The nanobody covers a patch on a bacterial lipoyl-binding domain made of two strands, the methionine-bearing turn between them, and neighbouring loops. All structures and binding effects here are computed, so they may be mistaken.

Target: MSEQIELQTSGNMWKVLVKVGDTVTQGQDLFIMEVMKMEVPHQAGISGTVVEVNVKEGEEGLDAGMIAIVIE

Starting nanobody: QVQLQESGGGLVQAGGSLRLSCAASGSGSIIYIMGWYRQAPGKEREFVATINLPGNTNYADSVKGRFTISRDNAKNTVYLQMNSLKPEDTAVYYCAVVVLYNGSFSDLQQYWGQGTQVTVSS

Numbering is sequential along each chain, not an antibody scheme. At the start, binder Ile33, Tyr37, Thr50, Ala96, Val98 and Gln110 surround target Met36. Binder Phe47 and Asn58 meet target Lys37, and binder Thr50 and Asn58 hydrogen-bond to the turn's backbone. Every change below is in the binder.

## Design 1: N52H

N52H in CDR2 is predicted to be harmful. Asn52 rests against target Met38, whereas the histidine variant has no reliable pose. The ring may be too bulky beside the turn.

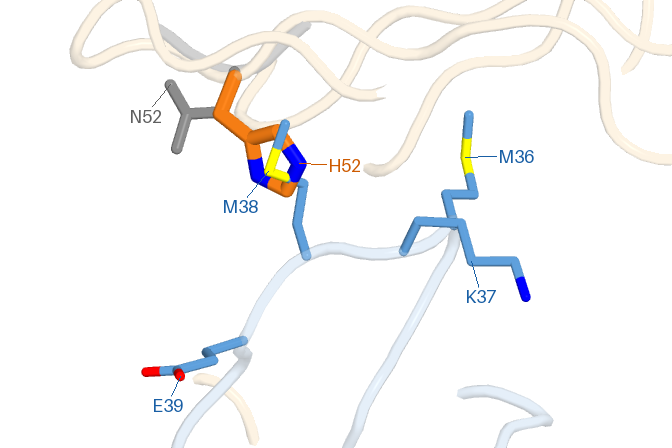
N52H laid onto the earlier pose, with the old side chain gray, the new one orange, and target Met36, Lys37, Met38 and Glu39 blue. Dashes in these pictures mark polar contacts in a single prediction; only those that persist from model to model count as bonds in the text.

## Design 2: F105Y

F105Y in CDR3 is computed to be harmless but no improvement. Phenylalanine contacts target Pro41, and tyrosine reaches Val40 as well. The hydroxyl seems merely tolerated, and the starting sequence remains the reference.

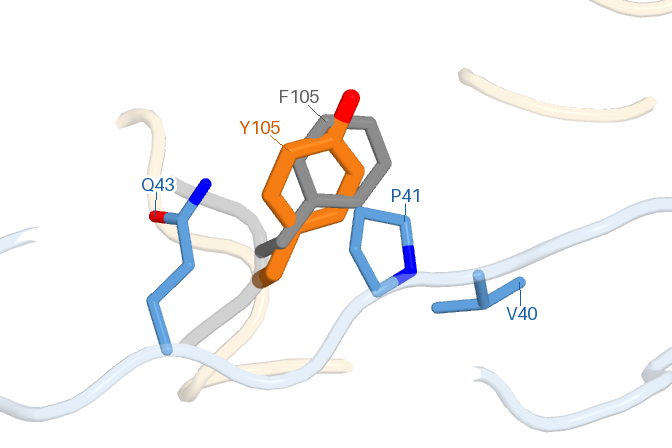
F105Y beside target Val40, Pro41 and Gln43.

## Design 3: S106P

With S106P in CDR3, the modelled interaction gets weaker. Serine only grazes target Gln8 and Gln43, yet proline leaves the placement uncertain. Its restricted backbone may not suit this loop.

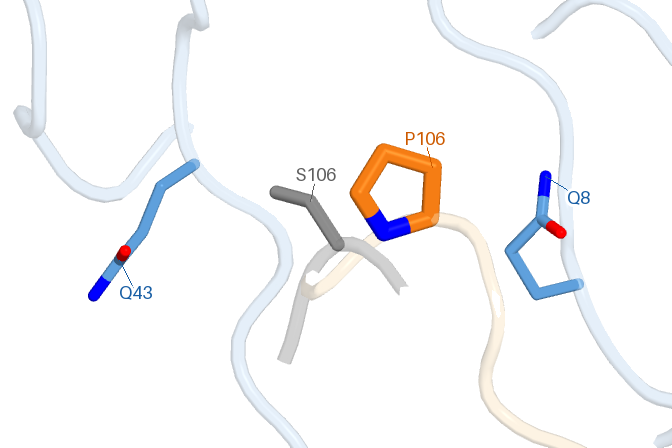
S106P near target Gln8 and Gln43.

## Design 4: L108S

L108S, also in CDR3, is computed to be unfavorable. Leucine lies against target Gln8 and Thr9, and with serine no dependable pose emerges. A small polar group probably supplies too little nonpolar surface.

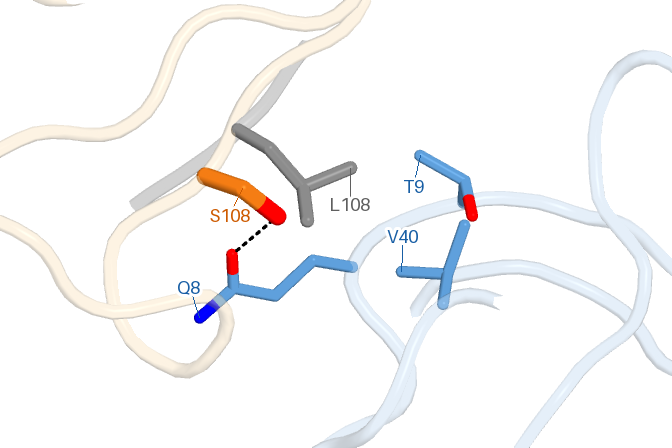
L108S with target Gln8, Thr9 and Val40.

## Design 5: I33M

The CDR1 change I33M is predicted to destabilize the complex. Isoleucine touches target Met36 and Met38, while the methionine variant cannot be placed with confidence. A compact, branched side chain may support these flexible partners better.

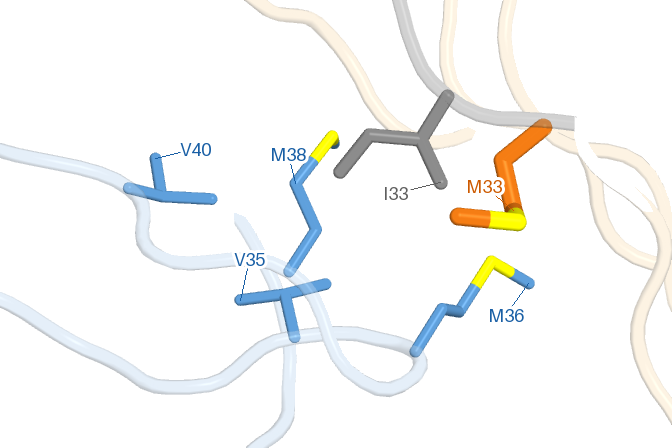
I33M with target Val35, Met36, Met38 and Val40.

## Design 6: Q109W

With Q109W in CDR3, the modelled interaction gets stronger. Glutamine has no consistent partner, but tryptophan lies against target Gln8, plausibly offering it a broad, flat surface. Binder Leu108 meanwhile trades target Gln8 and Thr9 for His42. This becomes the best design so far, and Trp109 is carried forward.

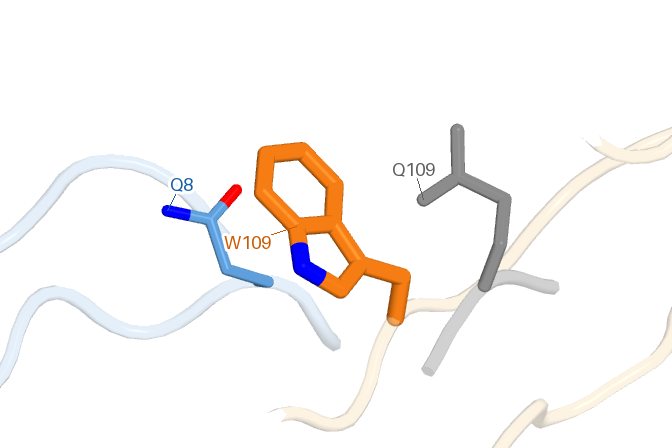
Q109W beside target Gln8.

## Design 7: G35I

G35I in CDR1 is predicted to be very harmful. Binder Gly35 just brushes target Met36, and isoleucine gives no trustworthy pose. Glycine's lack of a side chain may be what leaves room for the methionine.

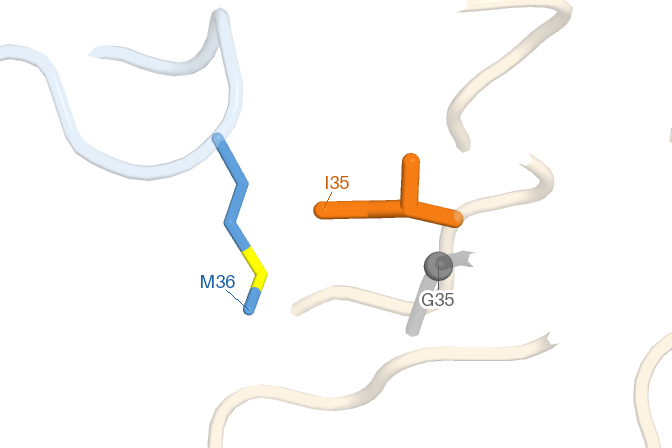
G35I next to target Met36.

## Design 8: Q110Y

Q110Y in CDR3 makes the modelled interaction weaker. Glutamine contacts target Thr9 and Met36; tyrosine keeps Thr9 and swaps Met36 for Gln8 and Val35. Binder Val98 also loses target Met36, and binder Phe105 loses target Val40, suggesting that the ring disturbs the surrounding fit.

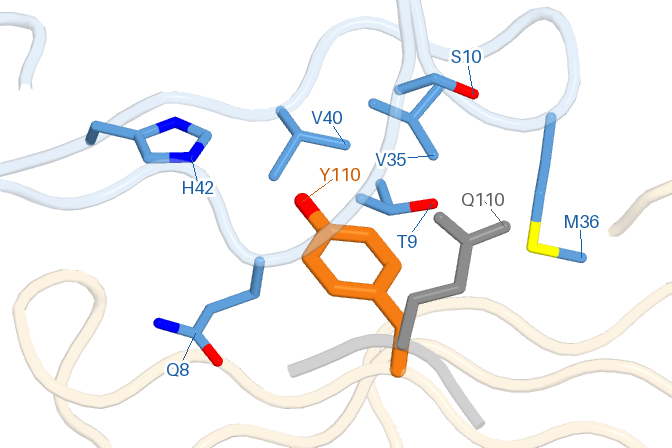
Q110Y among target Gln8, Thr9, Ser10, Val35, Met36, Val40 and His42.

## Design 9: V98F

V98F in CDR3 is computed to be strongly unfavorable. Valine sits against target Met36, but with phenylalanine the complex has no well-defined arrangement. The ring likely crowds the methionine.

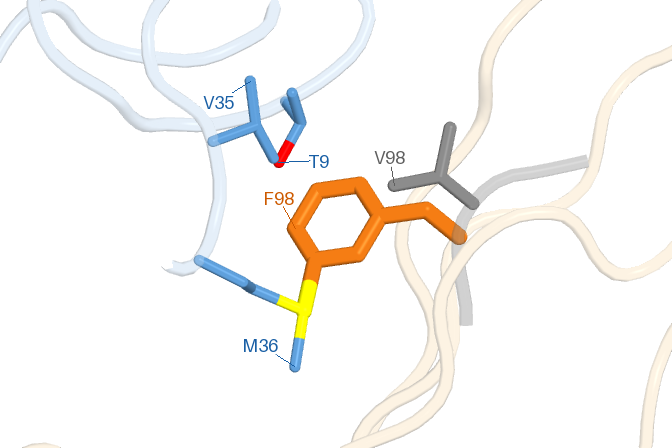
V98F with target Thr9, Val35 and Met36.

## Design 10: F105Q

F105Q is predicted to destabilize the complex. Phe105 now covers target Val40, Pro41 and Gln43 and shares a backbone hydrogen bond with Gln43. Glutamine retains only side-on contact with Gln43, though binder Tyr32 picks up target Val40. Since tyrosine is tolerated, this nonpolar patch appears to prefer an aromatic ring.

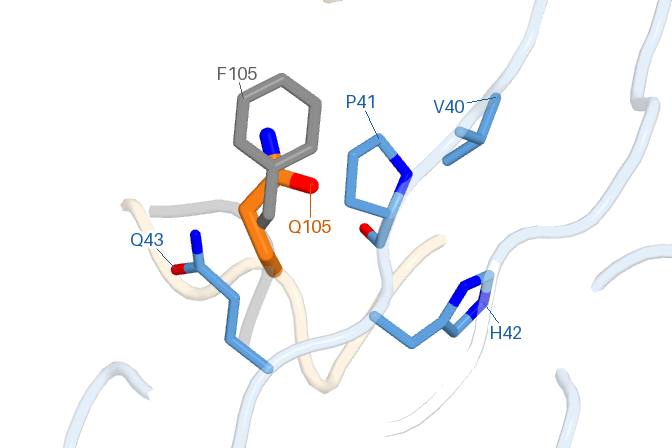
F105Q with target Val40, Pro41, His42 and Gln43.

## Design 11: Q110H

With Q110H, the modelled interaction gets much weaker. Glutamine's contacts with target Thr9 and Met36 give way to an unresolved pose. Both rings tried here fare worse, so a slim, flexible side chain may fit better.

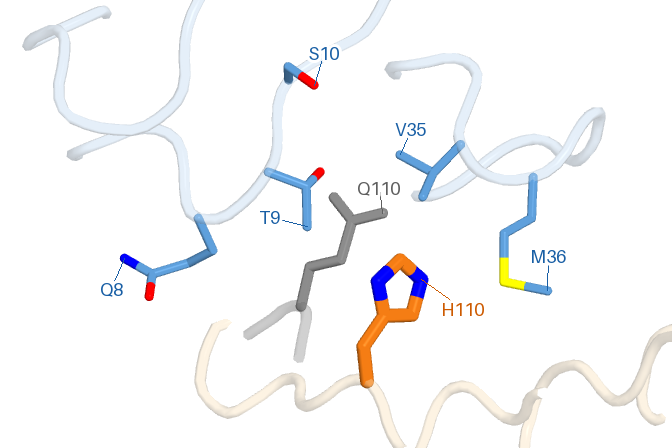
Q110H with target Gln8, Thr9, Ser10, Val35 and Met36.

## Design 12: V98T

V98T is predicted to be harmful. Threonine still touches target Met36, as valine does, but binder Leu108 loses target His42. The two side chains have similar shapes, so the likely cost is a hydroxyl in a hydrophobic spot.

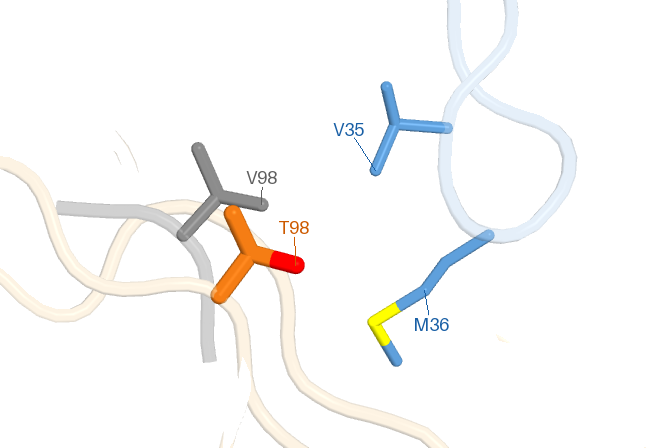
V98T beside target Val35 and Met36.

## Design 13: S106T

S106T is predicted to stabilize the complex. Serine only skims target Gln43, Ala44 and Gly45, whereas threonine settles against Gln43 and Gly45. The extra methyl probably fills a small gap, although binder Gln110 loses target Met36. Thr106 joins Trp109 in the best design so far.

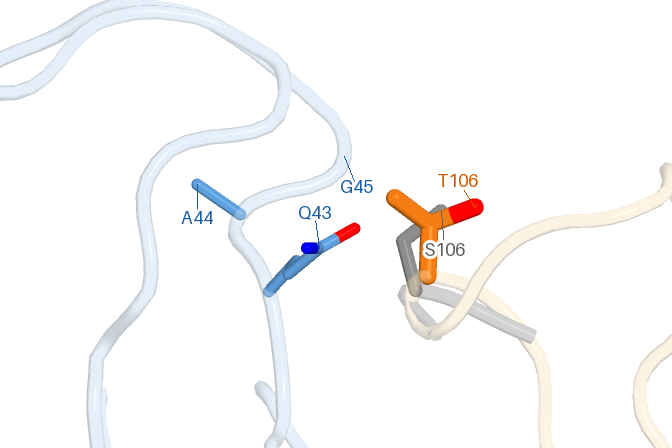
S106T with target Gln43, Ala44 and Gly45.

## Design 14: T106R

T106R is computed to be highly unfavorable. Arginine adds target Ala44 to threonine's partners, and binder Leu108 and Gln110 gain target Val40 and Met36, respectively. However, backbone hydrogen bonds disappear between binder Phe105 and target Gln43, and between binder Gln110 and target Gln8. Phe105 also stops lying against Gln43, so the long side chain may push CDR3 out of position.

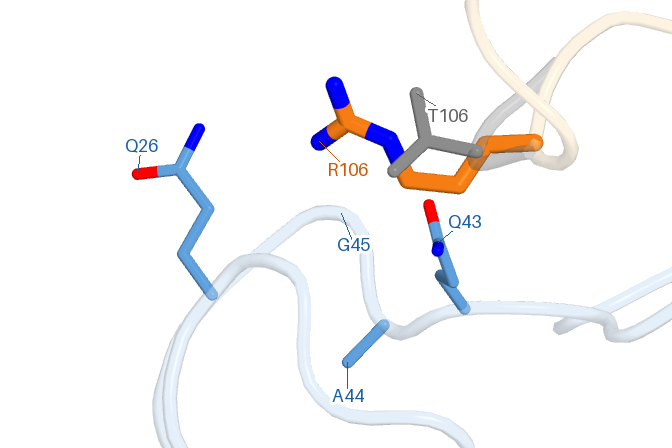
T106R with target Gln26, Gln43, Ala44 and Gly45.

## Design 15: G35Y

G35Y is predicted to destabilize the complex severely. Glycine's faint contact with target Met36 is replaced by no credible pose at all. As with isoleucine, lack of space is the likely reason.

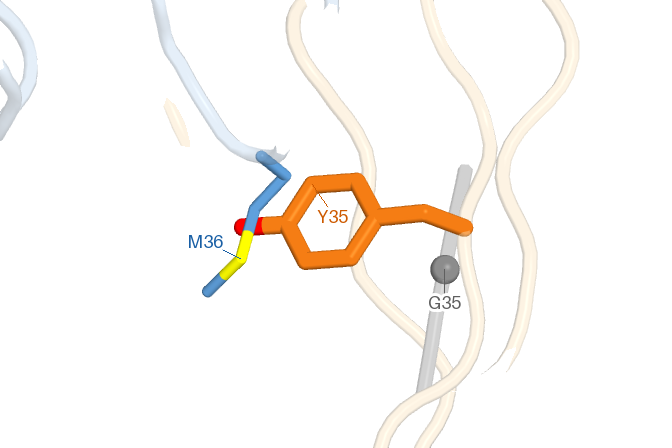
G35Y next to target Met36.

## Design 16: W109L

W109L makes the modelled interaction far weaker. Leucine hardly reaches target Gln8, which tryptophan contacts fully. Binder Leu108 gains target Gln8 and Val40, but binder Thr106 loses target Gly45, and binder Gln110 loses its hydrogen bonds to the backbone of target Gln8 and Ser10. Hydrophobicity alone seems insufficient here.

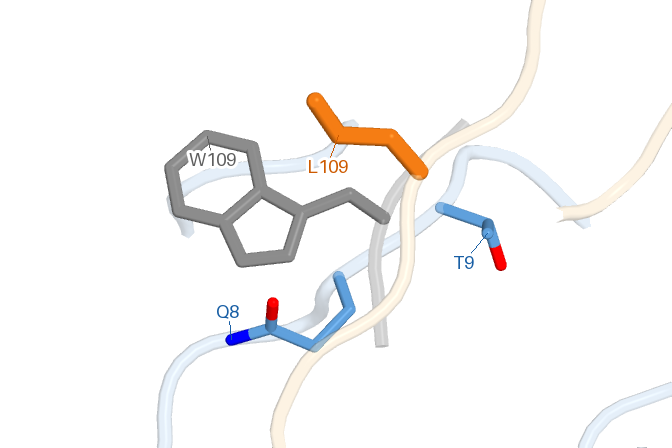
W109L beside target Gln8 and Thr9.

## Design 17: L108V

L108V is predicted to be very helpful. Leucine rests on target His42, while valine only lightly touches Gln8, Thr9, Val40, Pro41 and His42. These contacts do not explain the gain. Valine may let the loop sit more comfortably while keeping the nonpolar character that serine lacks. The best design so far now carries Thr106, Val108 and Trp109.

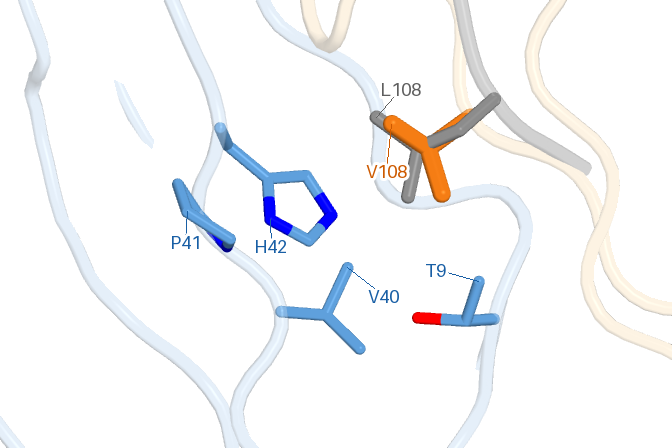
L108V with target Thr9, Val40, Pro41 and His42.

## Design 18: T106Y

With T106Y, the modelled interaction gets much weaker. Tyrosine keeps threonine's contacts with target Gln43 and Gly45 and adds Gly27 and Ala44, while binder Val108 gains target Val40. The added contacts leave the loss unexplained, though arginine's result also suggests that this site resists bulk.

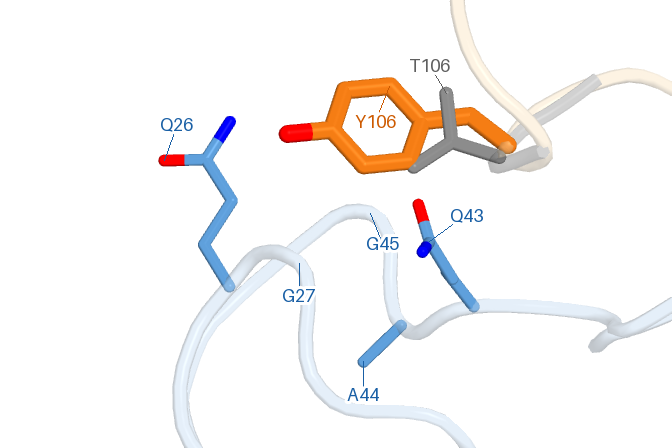
T106Y with target Gln26, Gly27, Gln43, Ala44 and Gly45.

## Design 19: W109Q

Restoring glutamine with W109Q is computed to be strongly unfavorable. Tryptophan's firm contact with target Gln8 dwindles to a light touch on Gln8 and Thr9. Binder Thr50 gains target Met36, but, as with leucine, binder Thr106 loses target Gly45 and binder Gln110 loses its hydrogen bonds to target Gln8 and Ser10. The indole thus seems to hold the neighbouring loop in place.

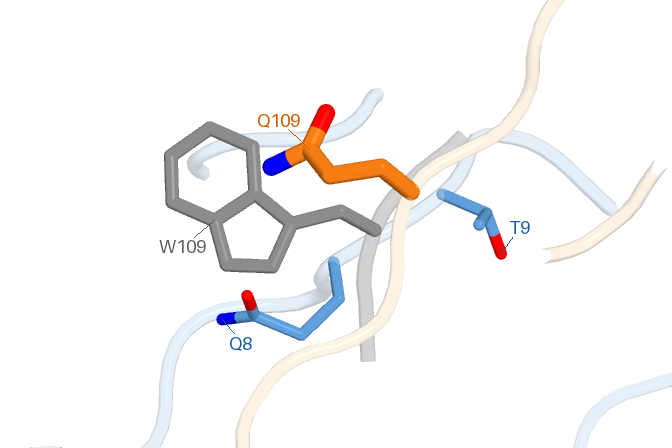
W109Q beside target Gln8 and Thr9.

## What this target wants

The best design overall is design 17, combining S106T, L108V and Q109W. It is predicted to bind far better than the start, with a confidently modelled interface.

Final nanobody: QVQLQESGGGLVQAGGSLRLSCAASGSGSIIYIMGWYRQAPGKEREFVATINLPGNTNYADSVKGRFTISRDNAKNTVYLQMNSLKPEDTAVYYCAVVVLYNGSFTDVWQYWGQGTQVTVSS

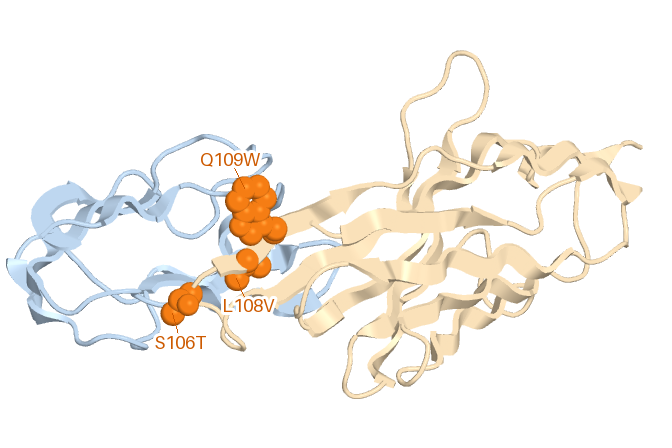
The final complex, with the target pale blue, the binder pale orange, and side chains that differ from the start as orange spheres.

Around target Met36 and Met38, the predictions favor a close, largely nonpolar fit: branched Ile33 and Val98 on the binder, compact Asn52, and glycine at 35 to leave room. Binder Tyr37, Phe47, Thr50, Asn58 and Ala96 also hold the turn, with Thr50 and Asn58 hydrogen-bonding to its backbone, but these positions are untested.

Along CDR3, they favor an aromatic ring at 105 over target Val40 and Pro41, small threonine at 106 against target Gln43 and Gly45, valine at 108, and tryptophan at 109 against target Gln8. Glutamine is preferred at 110, which hydrogen-bonds to the backbone of target Gln8 and Ser10.

The predictions argue against methionine at binder position 33, added bulk at 35, 52 or 98, proline or large residues at 106, rings at 110, smaller residues at 109, and polar replacements for Val98, the ring at 105 or the aliphatic side chain at 108. Extra contacts alone are a poor guide, especially when they come at the expense of CDR3's backbone hydrogen bonds.